# Side-chain replacements in a minibinder against a gammaproteobacterial exonuclease domain protein

The target is an exonuclease domain protein from Gammaproteobacteria.

Target sequence: MGGWFDTSLTLARRWLNLEQGNRGLALAAQPCLAIDLELTGLDPRRDHIVSMGWVPIVGREILLADARYLLVRPPISVGQSAIYHGVHDRDLAEASALEEALLALQQAAEGAVLVAHHSAIERAFLDRACHQVLGKRAPWRFIDTLRLELHQIRQRGGEPNDDGLTLARCLARHRLPPCPQHHALEDAYGCALLLLAQTRPDTPLAHLLSLSR

Starting binder sequence: MKARELLRRVYAEVPDVDEAVAEADRLLDEHHPDLPPEQRRLLLLLFRLQKEYGPGDEDDQVAFDRYIDEIDA

Predicted complex (target, then binder):
């Protein structure tokens, strides 16, 4: 009775301890990639990604030299001429194909959690884009800086005012400079600053992911 | 000319933020034509923020110094 069950329980306890060790991962130990998308609209079934901007965050350092910005063409199966309002034709000629941009993002986001301000939109567009051109759902988890800010305001007994959760307003509340240009690279950088202001090195990753759902 | 030096000079010599950013952009294009466009945009953003809102805290200054050293390497 003892020998068989003791051995099995020992293996189960070791597995449970490994699982519990992973639950306590601190944010500072988790590579992150702050990302922003420019879109033609808000419907992922009709609208398309126009550009992507991202900056890596490792060990609470924003890796500015590894920041990227890509103009994006849609896949051939989606009409191109109706999508790019206000973008000059020469800028479109230098744009990446959607598949090329997603592969670049996949490489940059290796082992990372993505960070976005109002991440439901980024998640929906990236998931559909990955499905369309890579045949897979987007593999990334998100931290949502808008939802983190809302949580902090409510923890203090407040509610945000009209537009009080825009990236610029959140940055101002944390005494950070606003990034007023509405450019995907600049908004990704602002989002990275906001994440670091909202969190500490030992903030549990699981907590941030739970709040960001 | 090193990016650090040209930005320091424009910061000191051009009081108006918009004019300073435009002059910095022109000088970066002239002296660092191989700088990727996204890196030039990010560098100009950081320059604008410093000019408009000040240089930030010590951590912000260290991060900027590291970044500009990589550009000038």
């Amino acid at each position: 009775m003892g020998g068989w069950f003791d051995t099995s329980l020992t293996l189960a306890r070791r597995w449970l301890n490994l699982e519990q060790g992973n639950r306590g991962l601190a944010l500072a130990a988790q590579p992150c990639l702050a990302i922003d998308l420019e879109l033609t609209g808000l419907d992922p079934r009709r609208d398309h990604i126009v550009s992507m901007g991202w900056v890596p965050i490792v060990g609470r350092e924003i890796l500015l030299a590894d920041a990227r910005y890509l103009l994006v063409r849609p896949p051939i199966s989606v009409g191109q001429s109706a999508i790019y309002h206000g973008v000059h034709d020469r800028d479109l000629a230098e744009a990446s194909a959607l598949e090329e941009a997603l592969l670049a993002l996949q490489q940059a986001a290796e082992g990372a959690v993505l960070v976005a301000h109002h991440s439901a939109i980024e998640r929906a567009f990236l998931d559909r884009a990955c499905h369309q051109v890579l045949g897979k759902r987007a593999p990334w988890r998100f931290i949502d800086t808008l939802r983190l800010e809302l949580h902090q305001i409510r923890q203090r007994g407040g509610e945000p005012n009209d537009d009080g959760l825009t990236l610029a307003r959140c940055l101002a509340r944390h005494r950070l400079p606003p990034c007023p240009q509405h450019h995907a690279l600049e908004d990704a950088y602002g989002c990275a600053l906001l994440l670091l202001a909202q969190t500490r090195p030992d903030t549990p990753l699981a907590h941030l992911l739970s709040l960001s759902r | 000319m090193k990016a650090r030096e040209l930005l320091r000079r424009v910061y000191a010599e051009v009081p108006d933020v918009d004019e300073a950013v435009a002059e910095a952009d022109r000088l970066l294009d002239e002296h660092h034509p191989d700088l990727p466009p996204e890196q030039r945009r990010l560098l100009l953003l950081l320059f604008r923020l410093q000019k408009e809102y000040g240089p930030g805290d010590e951590d912000d200054q260290v991060a900027f110094d590291r970044y500009i050293d990589e550009i000038d390497a």

All structures and binding outcomes here are computed predictions, not measurements.

## p.Leu42Phe/p.Ala63Val

Predicted affinity following p.Leu42Phe/p.Ala63Val turns out lower than that of the starting binder, which remains the template, the best design so far. Originally, Leu42 in binder helix 3 rests against target Leu64 and Tyr189, while Ala63 in helix 4 grazes target Leu64. The candidate cannot be placed reliably. Both side chains grow, so crowding is possible, but neither can be singled out.

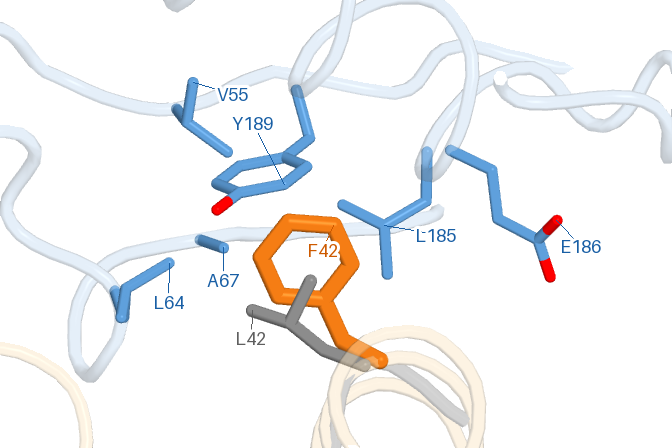
Close-up of p.Leu42Phe laid onto the template's pose, with the old side chain gray, the new one orange and target residues, including Leu64 and Tyr189, blue. Each close-up shows one of several predicted models, with close polar atoms joined by dashes; the discussion ignores those that don't recur across predictions.

## p.Glu38Ala/p.Asp60Glu

The p.Glu38Ala/p.Asp60Glu candidate outperforms the template in modelled binding, and both replacements carry forward. Binder position 38, in helix 3, gives up a salt bridge to target Arg68 and most of its contact with Tyr69. In binder helix 4, Asp60 has no stable partner, whereas the longer Glu60 reaches target Leu193. Binder Leu42, Asp59 and Ala63 also gain packing, which may outweigh the lost bridge.

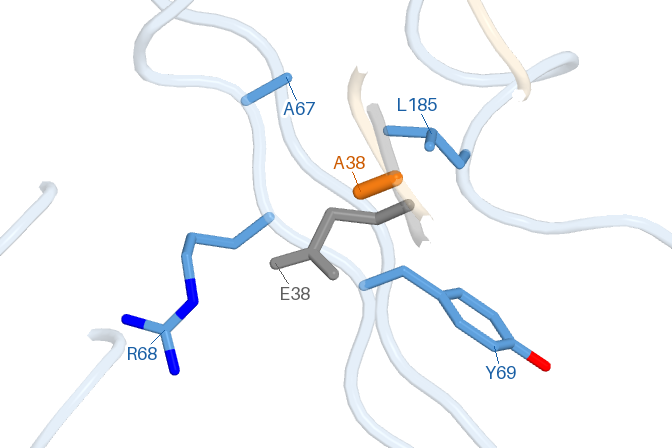
Replacement p.Glu38Ala beside target Arg68, Tyr69 and Leu185.

## p.Leu42Tyr

Computed affinity following p.Leu42Tyr decreases sharply relative to the template. Binder Leu42 lies against target Leu185, but the tyrosine candidate has no dependable bound arrangement. A bulky ring with a polar hydroxyl probably fits this hydrophobic site poorly.

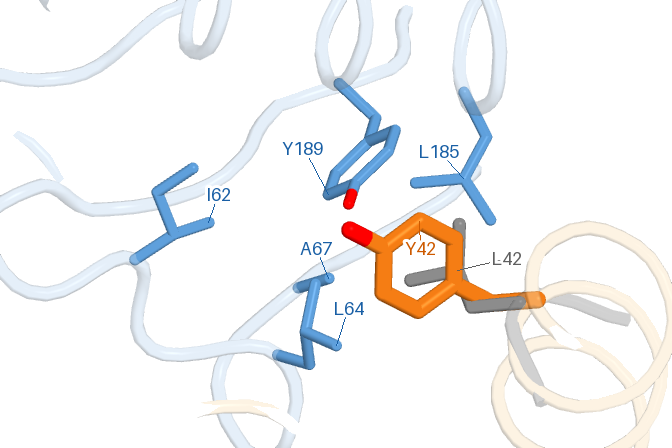
Replacement p.Leu42Tyr laid onto the template's pose, near target Leu64, Leu185 and Tyr189.

## p.Gln39Trp/p.Leu49Trp

The pair p.Gln39Trp/p.Leu49Trp yields a binder expected to grip the target less firmly than the template. In binder helix 3, Gln39 hydrogen-bonds to the backbone of target Leu64, Ala65 and Ala67, and Leu49 meets target Pro177. Tryptophan cannot reproduce the amide's bonding pattern, but the candidate's placement is too uncertain to show what either ring does.

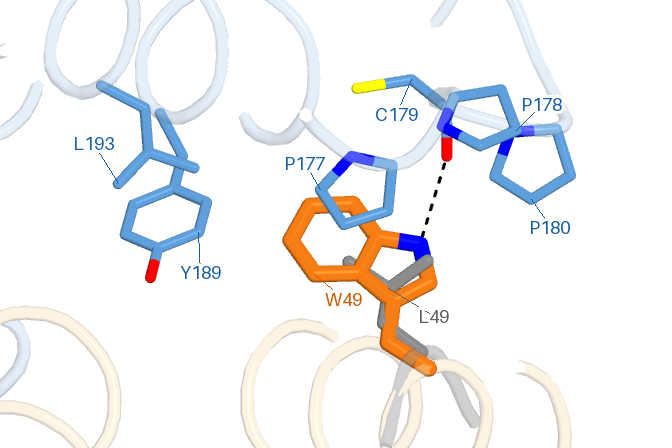
Replacement p.Leu49Trp beside target Pro177, Pro178 and Tyr189.

## p.Leu42Gln/p.Glu60Leu

The binder is altered by p.Leu42Gln/p.Glu60Leu, and its predicted grip is greatly loosened. In the template, Leu42 contacts target Leu185 and Glu60 contacts target Leu193; no trustworthy pose emerges for the candidate. A polar amide in a hydrophobic site, the loss of the carboxylate, or both could be responsible.

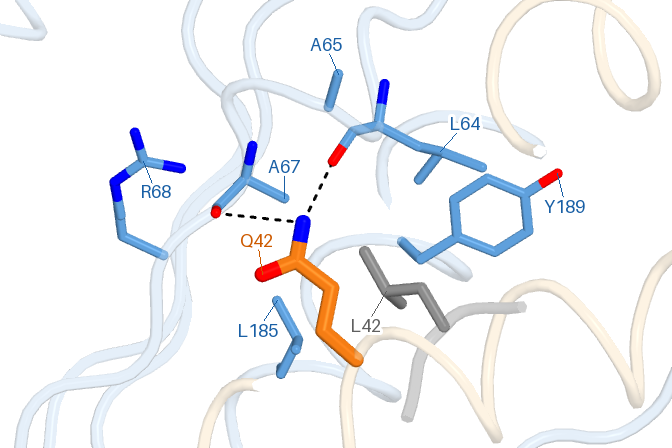
Replacement p.Leu42Gln among target Leu64, Leu185 and Tyr189.

## p.Leu42Ile/p.Leu46Ala

With p.Leu42Ile/p.Leu46Ala, modelled binding deteriorates versus the template. Binder Ile42 keeps the contact with target Leu185 and adds Leu64 and Tyr189. One helical turn along, binder Leu46 covers target Leu64 and Tyr189, whereas Ala46 only brushes Tyr189. Binder Asp59 and Ala63 also lose packing. Reduced hydrophobic bulk at position 46 is a plausible cause, though it is not tested alone.

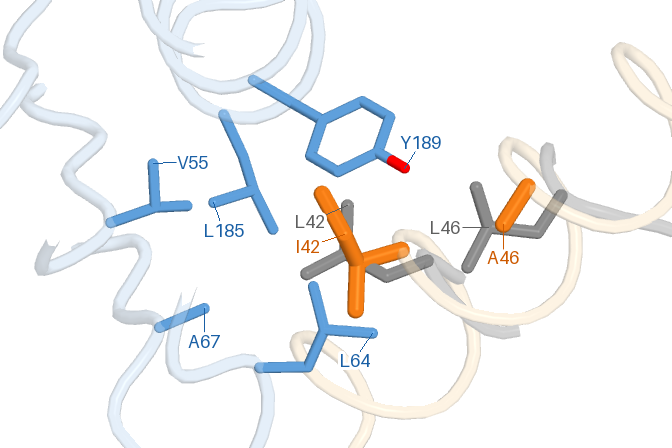
Replacements p.Leu42Ile/p.Leu46Ala facing target Leu64, Leu185 and Tyr189.

## p.Leu45Tyr

Predicted affinity following p.Leu45Tyr turns out much higher, making this candidate the template. Leu45, in binder helix 3, touches target Pro180 and Glu186. Tyrosine retains the Glu186 contact and hydrogen-bonds to the backbone of target Pro178, suggesting that a polar group reaching this loop is valuable. Elsewhere, binder Glu70 gains contact with target Ala65, while binder Gln39 loses its bond to that residue.

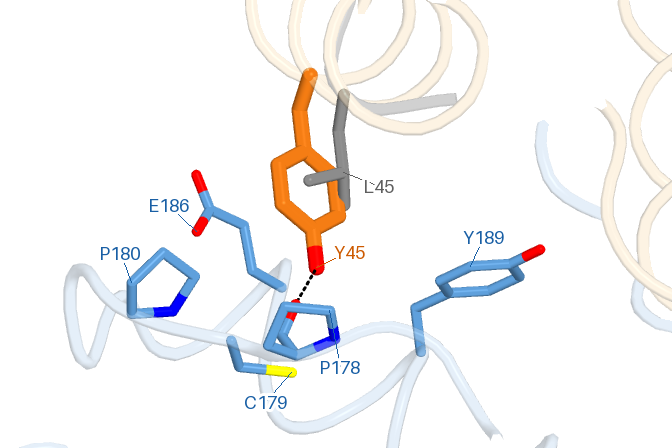
Replacement p.Leu45Tyr near target Pro178, Pro180 and Glu186.

## p.Glu60Leu/p.Tyr67Trp

The p.Glu60Leu/p.Tyr67Trp candidate substantially underperforms the template in computed binding. Binder Leu60 keeps glutamate's contact with target Leu193 but not Pro177. In binder helix 4, Trp67 lies on target Leu64 and Ala65, as tyrosine does. Binder Asp59 and Ala63 lose their packing, so this helix may sit less well, although either replacement could cause that.

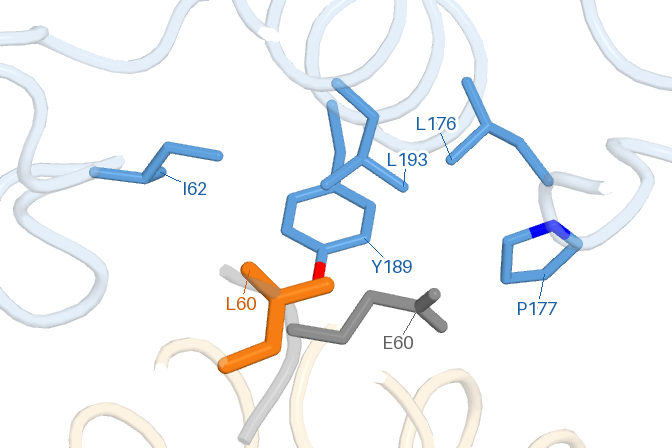
Replacement p.Glu60Leu near target Pro177, Tyr189 and Leu193.

## p.Leu46Ile

Expected affinity following p.Leu46Ile increases over the template, and the replacement is retained. Binder Leu46 contacts only target Tyr189 in this template, while isoleucine also engages Leu64. Its branching closer to the backbone may suit this hydrophobic surface. Nearby, binder Gln39 regains its bond to target Ala65, although binder Tyr45 loses its bond to target Pro178.

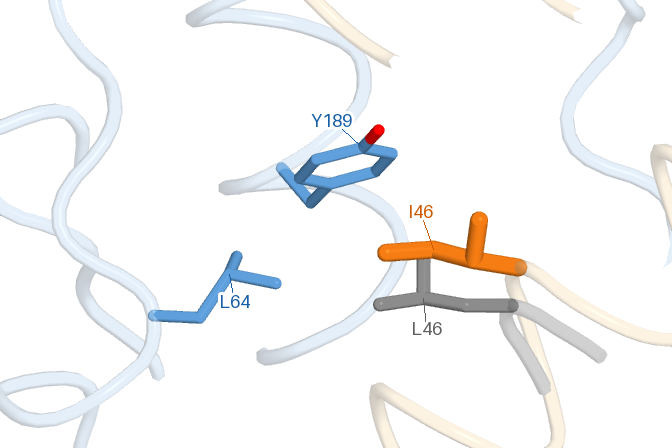
Replacement p.Leu46Ile facing target Leu64 and Tyr189.

## p.Glu60Asp

The reversion p.Glu60Asp yields a binder predicted to hold the target less firmly than the template. Binder Glu60 now packs against target Tyr189 and hydrogen-bonds to it, whereas Asp60 touches only target Leu193. Because the charge is unchanged, glutamate's extra methylene probably supplies the necessary reach.

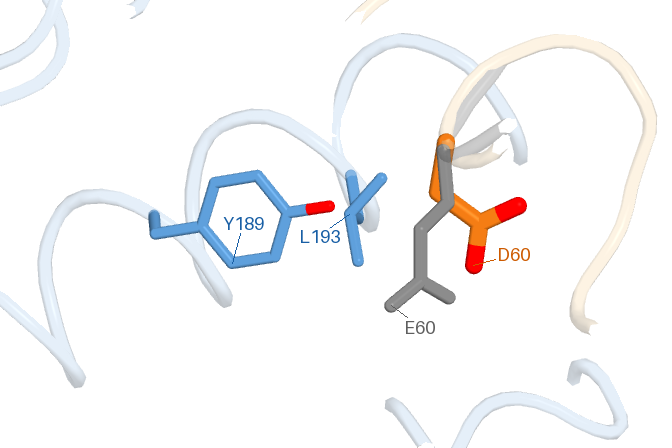
Replacement p.Glu60Asp beside target Tyr189 and Leu193.

## p.Gln39Leu

Introducing p.Gln39Leu markedly loosens the binder's modelled grip. Leucine lies against target Ala65 and Ala67 but cannot make glutamine's hydrogen bonds to the backbone of target Leu64, Ala65 and Ala67. The side chains are similar in size, which points to the amide as the important feature.

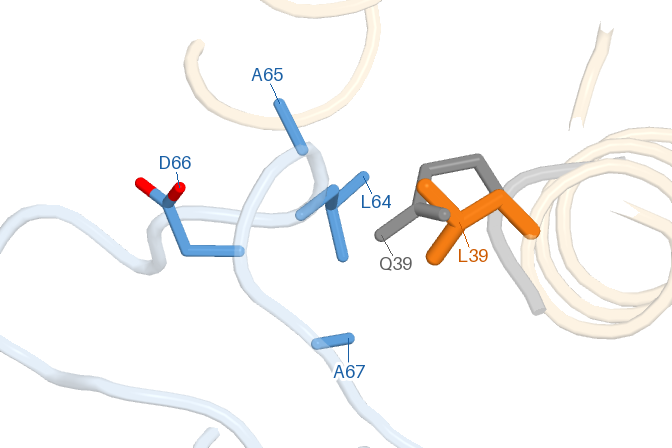
Replacement p.Gln39Leu beside target Leu64, Ala65 and Ala67.

## p.Ala63Asp

With p.Ala63Asp, predicted binding deteriorates steeply versus the template. Binder Ala63 nestles against target Ile62 and Leu64. Aspartate gains a hydrogen bond to the Ile62 backbone but exchanges the Leu64 contact for target Glu61. Placing a carboxylate beside hydrophobic residues and another acid likely costs more than the bond returns.

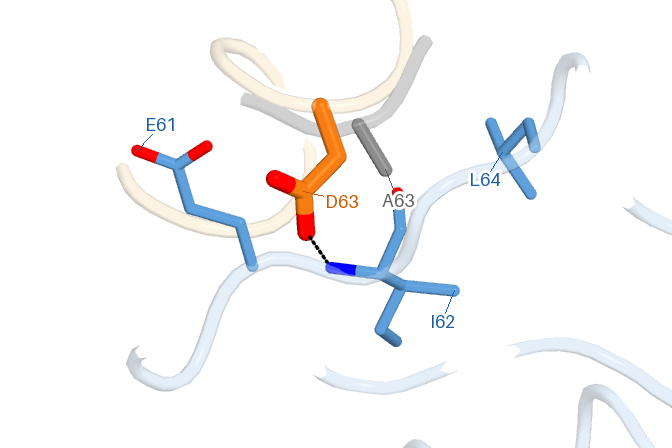
Replacement p.Ala63Asp near target Glu61, Ile62 and Leu64.

## p.Tyr45Leu/p.Leu49Arg

Computed affinity following p.Tyr45Leu/p.Leu49Arg turns out higher, and both replacements enter the template. Binder Leu45 preserves tyrosine's contacts with target Pro180, Glu186 and Tyr189. Binder Arg49 rests on target Pro177, as leucine does, and adds hydrogen bonds to the backbone of Pro177 and Pro178. Arginine's long chain and guanidinium donors plausibly suit the carbonyls of this proline-rich loop, although its contribution is not isolated.

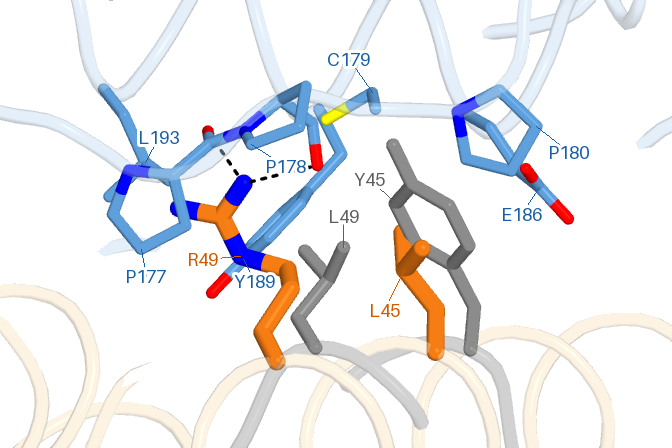
Replacements p.Tyr45Leu/p.Leu49Arg near target Pro177, Pro178, Pro180 and Glu186.

## p.Gln39Val/p.Ile46Val

The p.Gln39Val/p.Ile46Val candidate falls far short of the template in predicted binding. Binder Val39 still touches target Ala65 but makes none of glutamine's backbone hydrogen bonds. Binder Val46 keeps target Tyr189 and loses Leu64. The lost bonds echo p.Gln39Leu, though thinner packing may contribute too.

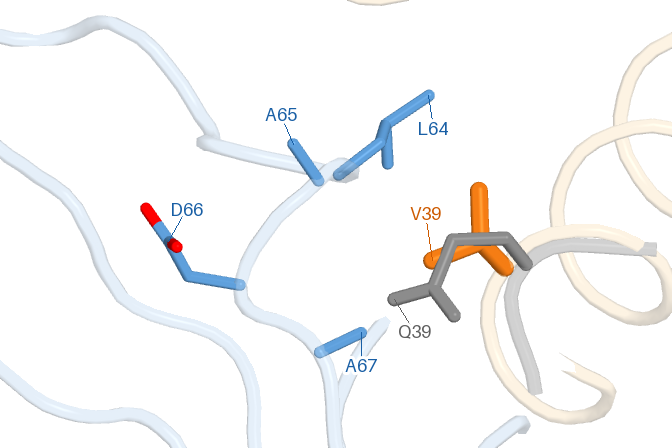
Replacement p.Gln39Val beside target Leu64, Ala65 and Ala67.

## p.Ala63Val/p.Glu70Gln

Modelled affinity following p.Ala63Val/p.Glu70Gln decreases relative to the template. Binder Val63 meets target Ile62 and Leu64 just as alanine does, and binder position 70, late in helix 4, only skims target Ala65 either way. Binder Val62 loses contact with target Glu61, but the contacts do not clearly explain the decline.

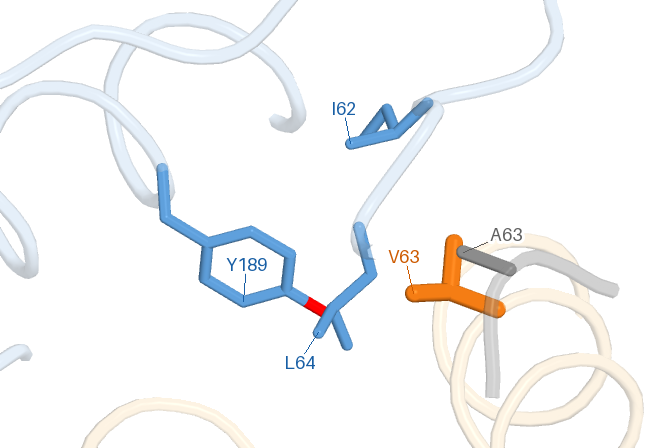
Replacement p.Ala63Val near target Ile62, Leu64 and Tyr189.

## p.Glu60Tyr

The replacement p.Glu60Tyr yields a binder expected to grip far less firmly than the template. Tyrosine preserves packing against target Tyr189 and Leu193 but lacks glutamate's hydrogen bond to Tyr189. Binder Asp57, Val62 and Ala63 also lose contacts, suggesting that the ring unsettles its neighbours.

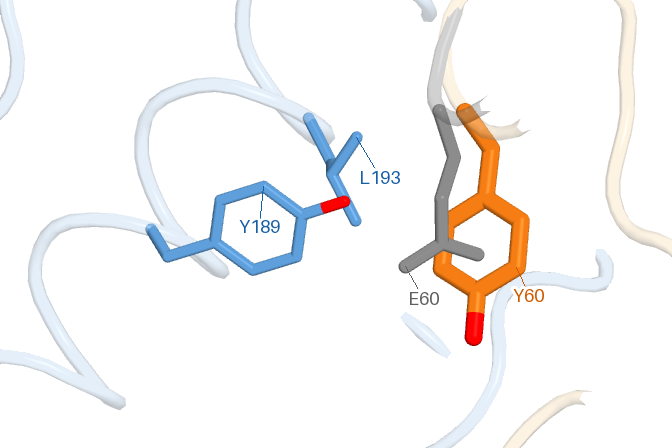
Replacement p.Glu60Tyr beside target Tyr189 and Leu193.

## p.Glu60Lys/p.Ala63Leu

The binder receives p.Glu60Lys/p.Ala63Leu, and its computed grip is severely loosened. Binder Lys60 finds no lasting partner, forfeiting target Tyr189 and Leu193. Binder Leu63 contacts target Glu61 instead of Ile62 and Leu64. Charge reversal, added bulk or both may shift helix 4, where binder Glu58 gains contacts while Asp59 and Val62 lose theirs.

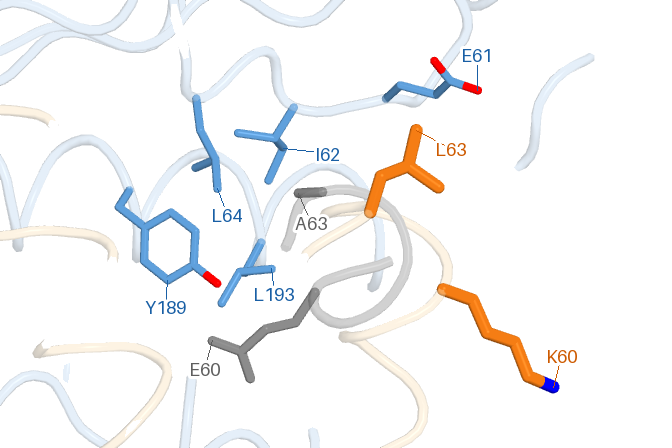
Replacements p.Glu60Lys/p.Ala63Leu near target Glu61, Ile62, Leu64 and Tyr189.

## p.Asp57Met

With p.Asp57Met, predicted binding holds about steady, and the template is kept. Asp57, in a binder loop, touches target Leu176; methionine also reaches target Leu193, Leu196 and Ala197. The wider contact brings no clear benefit, perhaps because ordering a flexible side chain offsets it.

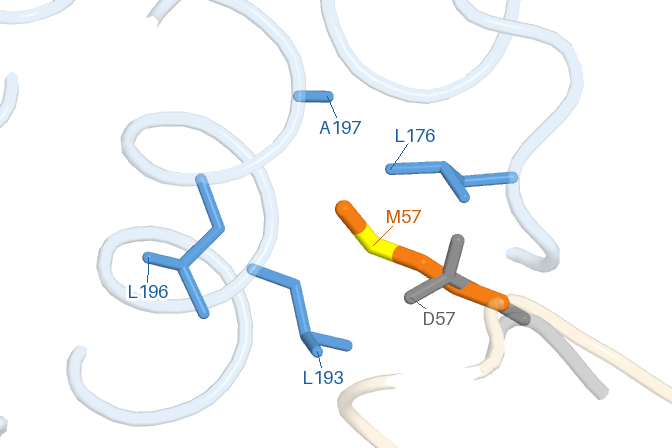
Replacement p.Asp57Met near target Leu176, Leu193, Leu196 and Ala197.

## The final design and what the target favors

The best design carries p.Glu38Ala/p.Leu46Ile/p.Leu49Arg/p.Asp60Glu. Its interface is confidently modelled, and its predicted binding is far better than that of the starting binder.

Final binder sequence: MKARELLRRVYAEVPDVDEAVAEADRLLDEHHPDLPPAQRRLLLLIFRRQKEYGPGDEDEQVAFDRYIDEIDA

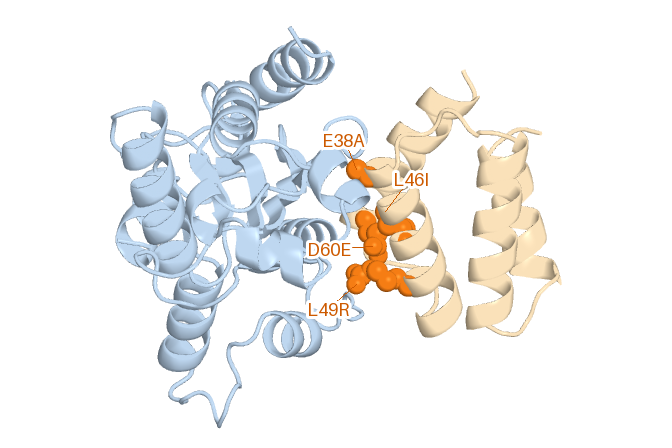
The whole final complex, with the target pale blue, the binder pale orange and side chains that differ from the start as orange spheres.

The predictions favor an aliphatic centre on binder helix 3, where Leu42, Leu45 and Ile46 surround target Tyr189 and reach Leu64, Pro180 and Leu185. Polar side chains flank it: binder Gln39 and Arg49 bond to target loop backbones, and binder Arg41, never varied, engages target His183 and Glu186. The salt bridge from binder position 38 appears dispensable.

On binder helix 4, they favor glutamate at position 60, long enough to bond to target Tyr189, and a small alanine at 63 against target Ile62 and Leu64. Binder Arg66 pairs with target Glu61, and binder Tyr67 covers target Leu64 and Ala65.

The predictions disfavor losing the binder's amide at 39, tyrosine at 42, aspartate or tyrosine at 60, and aspartate at 63. Smaller residues at 46, larger hydrophobic ones at 63, and leucine or lysine at 60 also look unfavorable, although that evidence comes only from paired replacements.